Biochemist: The target is a DUF6974 domain-containing protein from Alphaproteobacteria: MASNTGFTNVSVQKFASEGDLALFERNWSEHRELVLRKLGEKGLVGFTAHQVWNQDENLTRMYIFEYESPEAVKACIPVWKELETAIFGGIAMKLTAYRGVTVESWKRD

The starting antibody Fv, numbered sequentially along each chain, is: VH: QVQLVQSGAEVKKPGSSVKVSCKASGGTFSSYAIHWVRQAPGQGLEWIGRIYALDGDTNYNQKFKGRATITADKSTSTAYMELSSLRSEDTAVYYCARAESYWWSIFEYWGQGTLVTVSS VL: QIQLTQSPSSLSASVGDRVTITCSASSSILELYWYQQKPGKAPKAWIYYNPILASGVPSRFSGSGSGTDYTLTISSLQPEDFATYYCQQELNGLVTFGGGTKVEIK

Modelled complex:
Amino acid sequence: MASNTGFTNVSVQKFASEGDLALFERNWSEHRELVLRKLGEKGLVGFTAHQVWNQDENLTRMYIFEYESPEAVKACIPVWKELETAIFGGIAMKLTAYRGVTVESWKRD
Amino acid sequence: QVQLVQSGAEVKKPGSSVKVSCKASGGTFSSYAIHWVRQAPGQGLEWIGRIYALDGDTNYNQKFKGRATITADKSTSTAYMELSSLRSEDTAVYYCARAESYWWSIFEYWGQGTLVTVSS
Amino acid sequence: QIQLTQSPSSLSASVGDRVTITCSASSSILELYWYQQKPGKAPKAWIYYNPILASGVPSRFSGSGSGTDYTLTISSLQPEDFATYYCQQELNGLVTFGGGTKVEIK
Repeated sequence: MASNTGFTNVSVQKFASEGDLALFERNWSEHRELVLRKLGEKGLVGFTAHQVWNQDENLTRMYIFEYESPEAVKACIPVWKELETAIFGGIAMKLTAYRGVTVESWKRD
Repeated sequence: QVQLVQSGAEVKKPGSSVKVSCKASGGTFSSYAIHWVRQAPGQGLEWIGRIYALDGDTNYNQKFKGRATITADKSTSTAYMELSSLRSEDTAVYYCARAESYWWSIFEYWGQGTLVTVSS
Repeated sequence: QIQLTQSPSSLSASVGDRVTITCSASSSILELYWYQQKPGKAPKAWIYYNPILASGVPSRFSGSGSGTDYTLTISSLQPEDFATYYCQQELNGLVTFGGGTKVEIK
């Protein structure tokens, strides 16, 4: 069966300092419109940013990228590679990614 | 540009330990995993493990668990791999390596390699 | 946990030949990478994804495949392509390499 299943990347980012967090948030704010437009053209269908409340020092953020398919993730890789330095350059953080196909979803509307 | 420079070649006796260093420059050391990969003469690449210097988090190839210890020193931007209870089959070139990006796991940056020879 | 099986382990071919090497994963994976390694040197990142080549890699190289079965193809073998090629993946923070394919020029 061809993959028509959605695909989600959850990136949990733990910053080394408030300064690193602030720099990241500034870089993201400055580039997000361009980044999300380029990714959307290649199959990104959703994005949310989350302040994580159950971790020490408020230095953890969670970013959720929803793609229309695993093929869309592959198509988006060149965009991420192109923009890595602009968004993440010089920032001390640990990024942990969880990536998977959607096997069930529900949304109240 | 990111560079990884490793410590020099070592000759060790069976049963001893070796500690190889990998000094990083030209980038953000603590934010990317430093991986260790070895290659015995005429053989393929074998992943040993990796560390994130930011929080000391490690993962190891099960084959080396109990013998390999990977550490990092953020103040010197240096990662270390120690292998204990050496045997002749541990003779290999040991590399440190790192990806350029958070979004893929291919290693663009490699140290020059450290030959460890285990012989009586 | 993922095992990568490369085939063949070695091959000899003439300049100009089309060369195909394979990498099979023990279960489906999202991403598979290729390295080129020449004797006495560290491996070089070579193919990121099909069809994404690392900077400076000649267009005669291509990658293809999905799921469990992946290939690296050299459309017209050149003398400088003498090397060993490795596939690699990462799952659950654990990295696996294939056993390598040595390409020898006749």

Structural biologist: All structures and binding effects discussed here are predicted, not measured.

Biochemist: What does heavy-chain D55S+Y102S do?

Structural biologist: Asp55 forms a salt bridge with target Lys94. Tyr102 lies against target Phe88, Met93 and Leu95, its backbone hydrogen-bonding to Glu84. The design is predicted to bind much more weakly, with no reliable placement. Losing charge and bulk together probably explains it. The starting sequence remains the template, the best design so far.

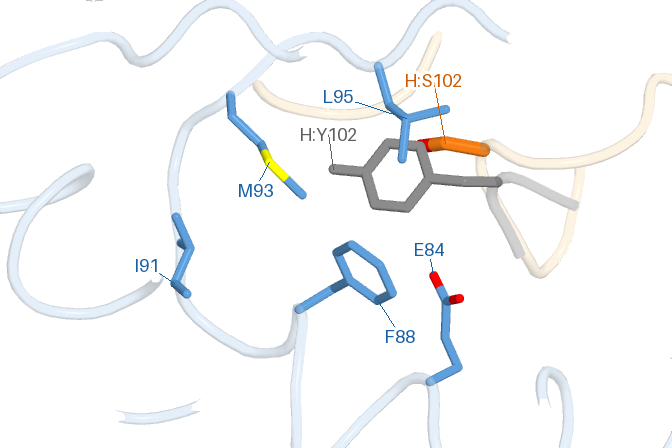
Heavy-chain Y102S near target Glu84, Phe88, Met93 and Leu95, with the old side chain gray, the new orange and target residues blue. The close-ups each come from a single predicted structure, whose polar contacts are dashed; the text follows the consensus of the predictions, so the two can differ.

Biochemist: And heavy-chain T28I, where threonine touches target Ala92?

Structural biologist: Predicted binding is about the same. Isoleucine also reaches target Gly90, apparently adding too little to matter, so the template stays.

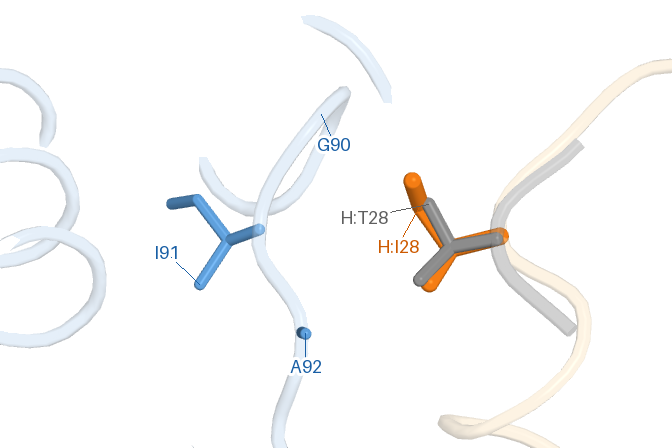
Heavy-chain T28I beside target Gly90, Ile91 and Ala92.

Biochemist: What about heavy-chain D55E+Y102F+W103I?

Structural biologist: Besides Asp55 and Tyr102, this replaces Trp103, which rests on target Trp80 and Phe88. It is predicted to bind more weakly. Glu55 pairs with target Lys14 instead of Lys94, Phe102 keeps only target Leu95, and Ile103 makes a backbone hydrogen bond to target Arg99. Lost aromatic packing may contribute.

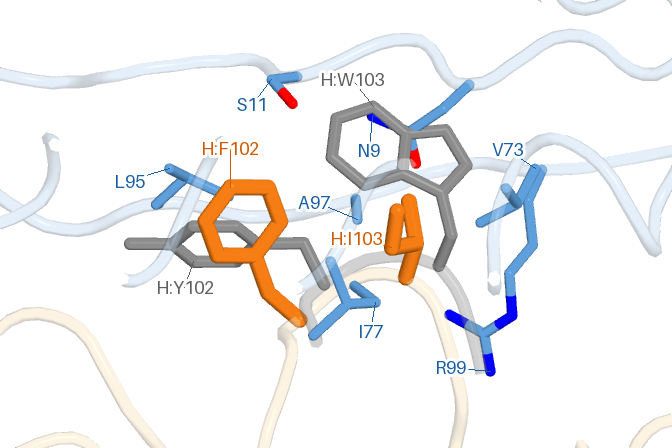
Heavy-chain Y102F+W103I near target Leu95 and Arg99, with the old binder overlaid on the new pose.

Biochemist: How does heavy-chain D57W+S101K+Y102M fare?

Structural biologist: Alongside Tyr102's contacts, Asp57 pairs with target Lys94 and Ser101 hydrogen-bonds to target Glu84. This design is predicted to bind much more weakly, and its pose is uncertain. Disturbing three contacts at once may be responsible.

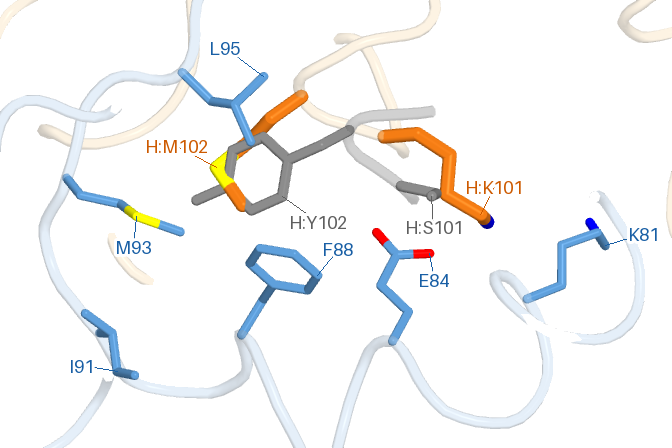
Heavy-chain S101K+Y102M near target Lys81, Glu84 and Phe88.

Biochemist: And heavy-chain T28I+S31N+L54F?

Structural biologist: Thr28 touches target Ala92, Ser31 hydrogen-bonds to the target backbone at Ile91 and Met93, and Leu54 meets target Ala16, Met93 and Lys94. Predicted to bind more tightly, this becomes the template. Ile28 spans target Gly90 to Ala92, Asn31 keeps both bonds and adds target Ala92, and Phe54 adds target Lys14 and Phe15. Broader packing likely helps, though no single mutation can be credited.

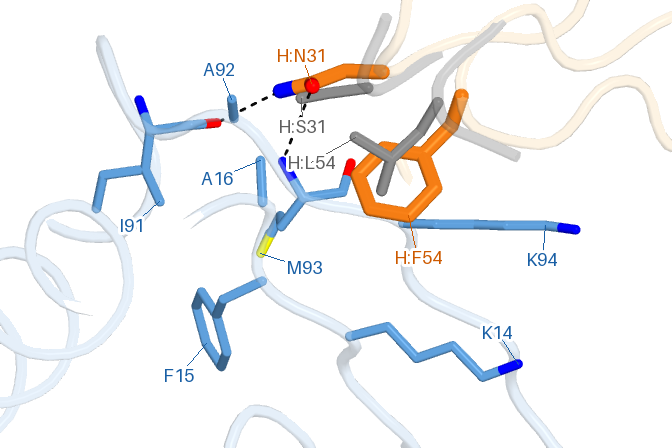
Heavy-chain S31N+L54F beside target Lys14, Phe15, Ile91 and Met93.

Biochemist: Heavy-chain Trp104 lies against target Ile77 and Lys81. What does W104I do?

Structural biologist: Predicted binding barely changes, and the template keeps tryptophan. Isoleucine touches both residues, so a smaller hydrophobic side chain seems sufficient.

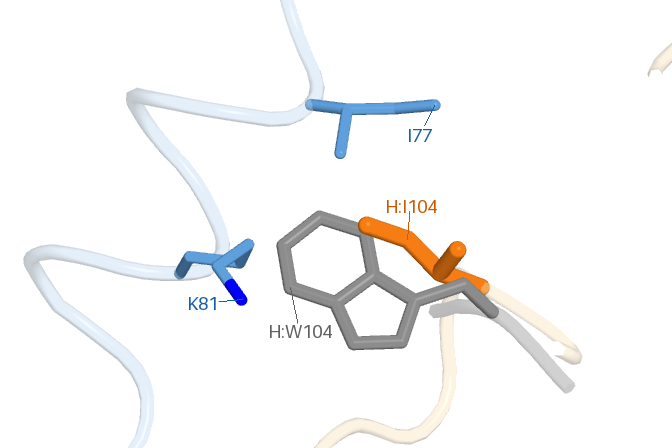
Heavy-chain W104I beside target Ile77 and Lys81.

Biochemist: And heavy-chain Y102P?

Structural biologist: Tyr102 now nestles among target Glu84, Phe88, Met93 and Leu95. With proline, the design is predicted to bind more weakly. It only grazes target Leu95, and a new backbone bond from heavy-chain Trp103 to target Arg99 apparently cannot replace the ring's packing.

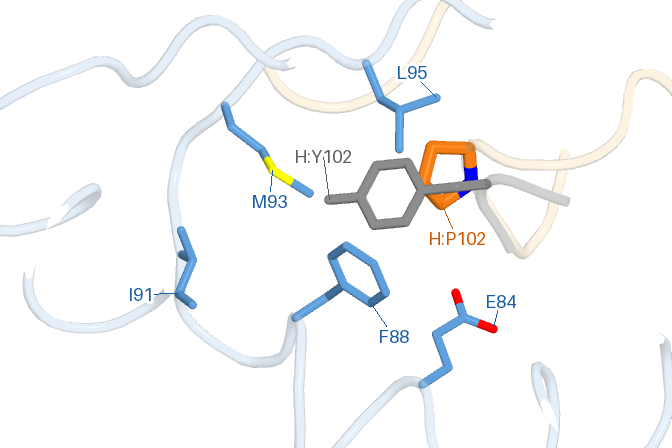
Heavy-chain Y102P near target Phe88, Met93 and Leu95.

Biochemist: What about heavy-chain W103Y + light-chain Y49K?

Structural biologist: Trp103 contacts target Trp80, Glu84 and Phe88, and Tyr49 contacts target Lys74 and Ile77. The pair is predicted to bind much more weakly. Tyr103 retains only Trp80, adding a backbone bond to target Arg99. Lys49 keeps its neighbors but puts positive charge beside target Lys74. Either change could hurt.

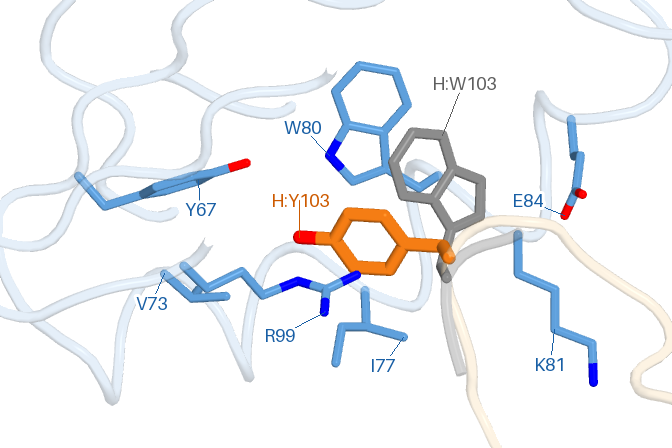
Heavy-chain W103Y near target Trp80, Glu84 and Arg99.

Biochemist: And heavy-chain W103Q alone, at that same site?

Structural biologist: It is predicted to bind about as tightly, so the template stands. Glutamine touches target Trp80 and Leu95 and hydrogen-bonds to Glu84 and, through its backbone, Arg99. Heavy-chain Trp104 trades target Lys81 for Arg99, while heavy-chain Glu108 pairs with that lysine. Polar contacts may offset the lost ring.

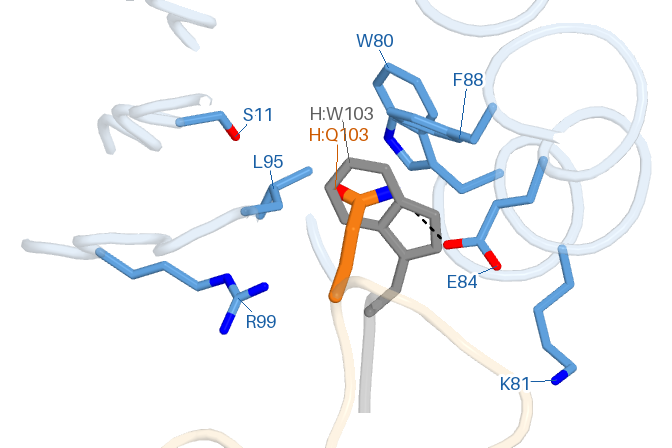
Heavy-chain W103Q near target Trp80, Glu84, Leu95 and Arg99.

Biochemist: How about heavy-chain F54W+Y102V + light-chain Y49D?

Structural biologist: Phe54 covers target Lys14 to Ala16, Met93 and Lys94, and both tyrosines sit as before. The combination is predicted to bind more weakly. Trp54 adds target Ala92 and Asp49 pairs with target Lys74, but Val102 has only a backbone bond to target Glu84, and heavy-chain Asp57 loses its salt bridge. The losses seem to outweigh the gains.

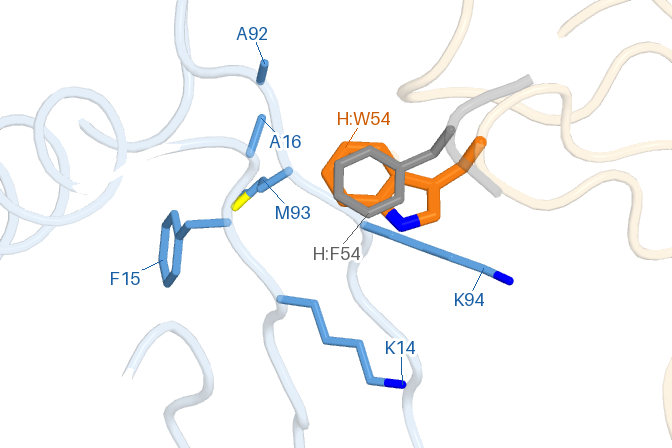
Heavy-chain F54W near target Lys14, Ala92 and Lys94.

Biochemist: What does heavy-chain S30I+W103F do?

Structural biologist: Ser30 has no lasting contact, while Trp103 meets target Trp80, Glu84 and Phe88. This design is predicted to bind more tightly and becomes the template. Phe103 keeps all three contacts, and Ile30 brushes target Ala16, Ala92 and Met93. The smaller ring may fit better, but the contacts don't reveal which mutation helps.

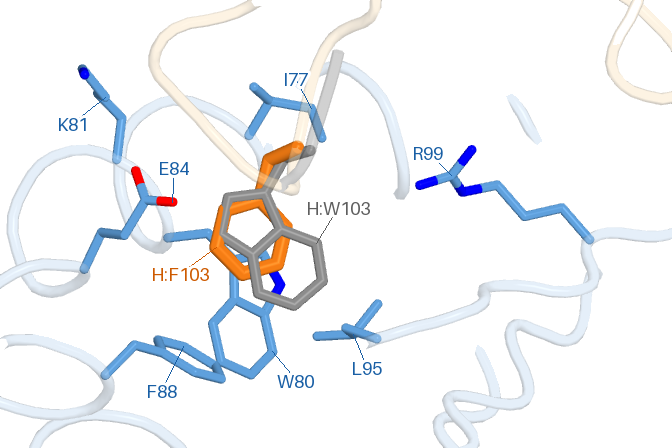
Heavy-chain W103F beside target Trp80, Glu84 and Phe88.

Biochemist: And light-chain L30W?

Structural biologist: Leu30 touches target Phe7 and Lys74, with a backbone bond to the latter. Predicted binding is essentially unchanged, so leucine stays. Tryptophan adds target Val73 and Arg99, but here extra contact brings no evident benefit.

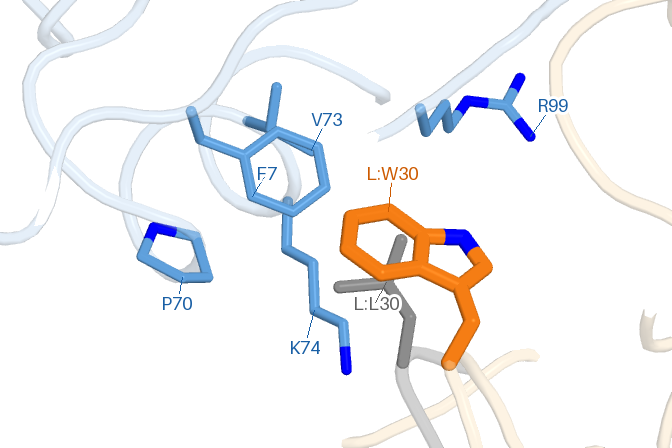
Light-chain L30W near target Phe7, Val73, Lys74 and Arg99.

Biochemist: Heavy-chain Ile28 lies along target Gly90, Ile91 and Ala92. What about I28L?

Structural biologist: It is predicted to bind similarly, and isoleucine stays. Leucine loses target Ala92 while light-chain Ile52 gains target Pro78, perhaps an even trade.

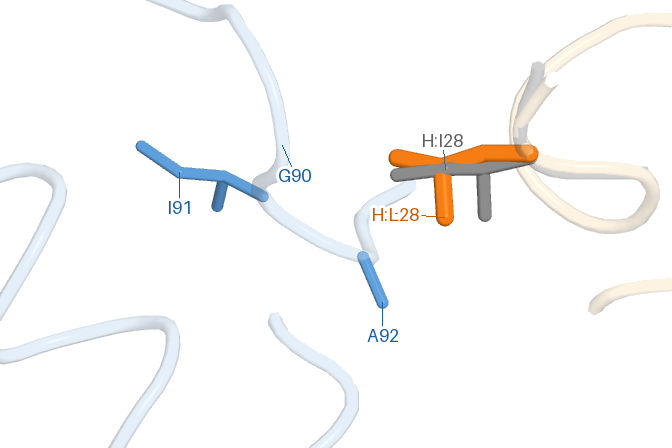
Heavy-chain I28L beside target Gly90, Ile91 and Ala92.

Biochemist: And heavy-chain Y52A+F103Y + light-chain Y49F?

Structural biologist: Tyr52 rests on target Lys94, Phe103 on target Trp80, Glu84 and Phe88, and Tyr49 on target Ile77. The design is predicted to bind more weakly. Ala52 scarcely reaches the lysine and Tyr103 loses the glutamate, while Phe49 keeps its contact. That suggests, without proving, a heavy-chain cause.

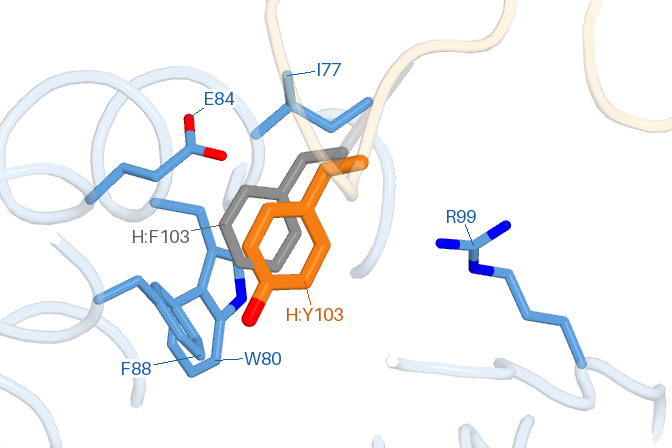
Heavy-chain F103Y near target Trp80, Glu84 and Phe88.

Biochemist: What does heavy-chain D55Q do, at the salt bridge to target Lys94?

Structural biologist: With glutamine, the antibody is predicted to bind more weakly. A neutral hydrogen bond replaces the salt bridge and packing, suggesting that this lysine favors a charged partner.

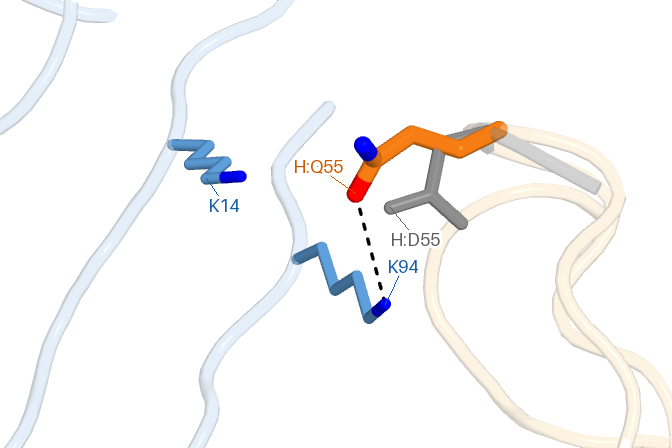
Heavy-chain D55Q near target Lys14 and Lys94.

Biochemist: And heavy-chain S101Y, where serine hydrogen-bonds to target Glu84?

Structural biologist: This is predicted to bind more weakly. Tyrosine leans on target Lys81 and Glu84 without that bond, and heavy-chain Glu100 loses its salt bridge to target Lys81. The bulk probably disrupts these polar pairings.

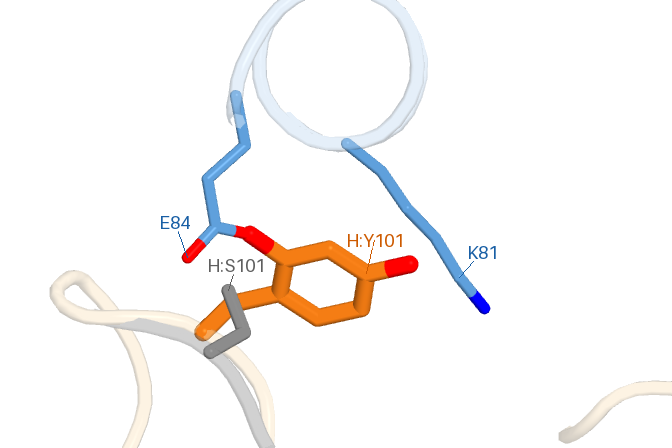
Heavy-chain S101Y beside target Lys81 and Glu84.

Biochemist: How about heavy-chain Y102H, amid target Glu84, Phe88, Met93 and Leu95?

Structural biologist: Predicted binding holds about level, and tyrosine stays. Histidine keeps the backbone bond to target Glu84 and the packing against Met93 and Leu95, though not Phe88. A flat ring reaching those two strand residues may suffice.

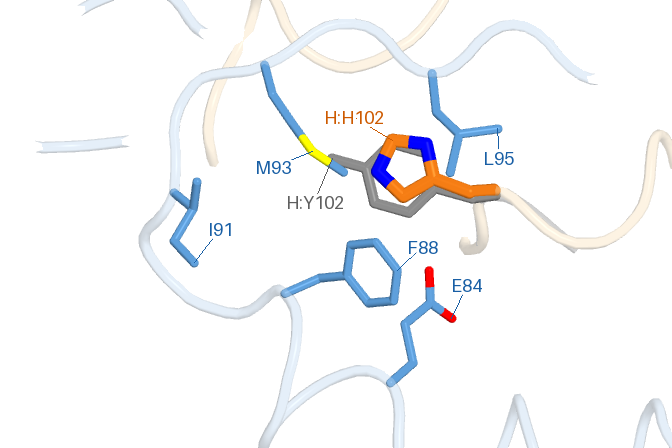
Heavy-chain Y102H near target Glu84, Met93 and Leu95.

Biochemist: And light-chain I52Y?

Structural biologist: Ile52 has no consistent contact in this template. With tyrosine, the design is predicted to bind more tightly and becomes the template. Tyr52 lies against target Lys74, Ile77 and Pro78 and hydrogen-bonds to the Lys74 backbone. Light-chain Tyr48 and Tyr49 also gain contacts on that helix, and together these gains likely outweigh heavy-chain Glu100's lost salt bridge.

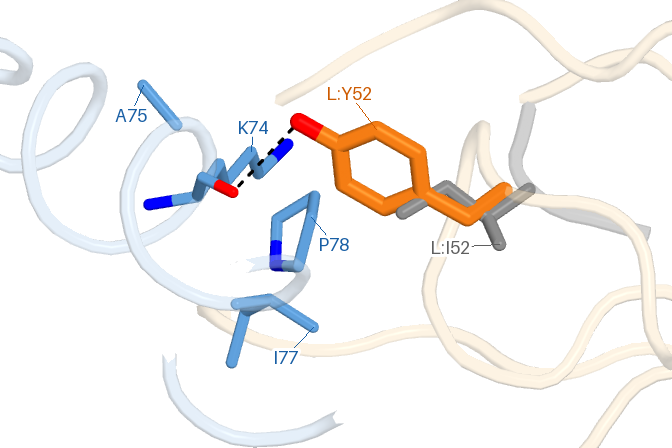
Light-chain I52Y beside target Lys74, Ile77 and Pro78.

Biochemist: Which design is best overall?

Structural biologist: The one carrying heavy-chain T28I+S30I+S31N+L54F+W103F + light-chain I52Y, predicted to bind much more tightly than the start, with a confidently modelled interface: VH: QVQLVQSGAEVKKPGSSVKVSCKASGGIFINYAIHWVRQAPGQGLEWIGRIYAFDGDTNYNQKFKGRATITADKSTSTAYMELSSLRSEDTAVYYCARAESYFWSIFEYWGQGTLVTVSS VL: QIQLTQSPSSLSASVGDRVTITCSASSSILELYWYQQKPGKAPKAWIYYNPYLASGVPSRFSGSGSGTDYTLTISSLQPEDFATYYCQQELNGLVTFGGGTKVEIK

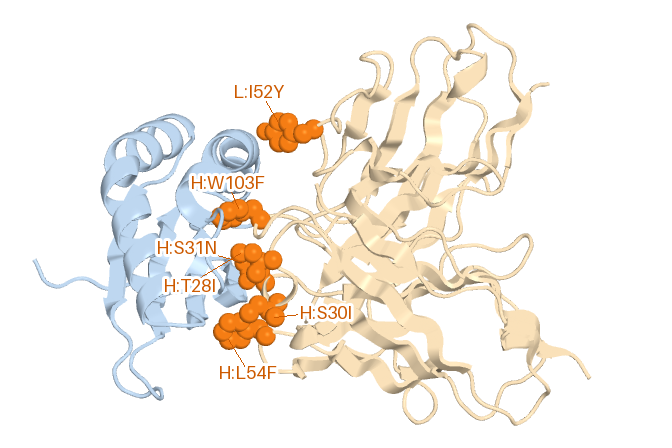
The final complex, with the target pale blue, the binder pale orange and mutated side chains as orange spheres.

Biochemist: So what does this target want from a binder?

Structural biologist: In the heavy chain, the predictions favor tyrosine or histidine at 102 against target Met93 and Leu95, and phenylalanine at 103 against target Trp80 and Phe88. They favor small, polar Ser101 beside target Glu84, and Tyr52, Asp55 and Asp57 around target Lys94. Heavy-chain Ile28, Asn31 and Phe54, favored as a group, combine packing with hydrogen bonds to the target backbone. In the light chain, Tyr52 offers the target helix both a ring and a hydrogen bond.

Heavy-chain positions 28 and 104 tolerate the hydrophobic swaps tried. The predictions argue against small side chains at heavy-chain 102, bulk at 101 and losing the charge at 55. Tyrosine at heavy-chain 103 also looks unfavorable, although it appears only alongside other mutations.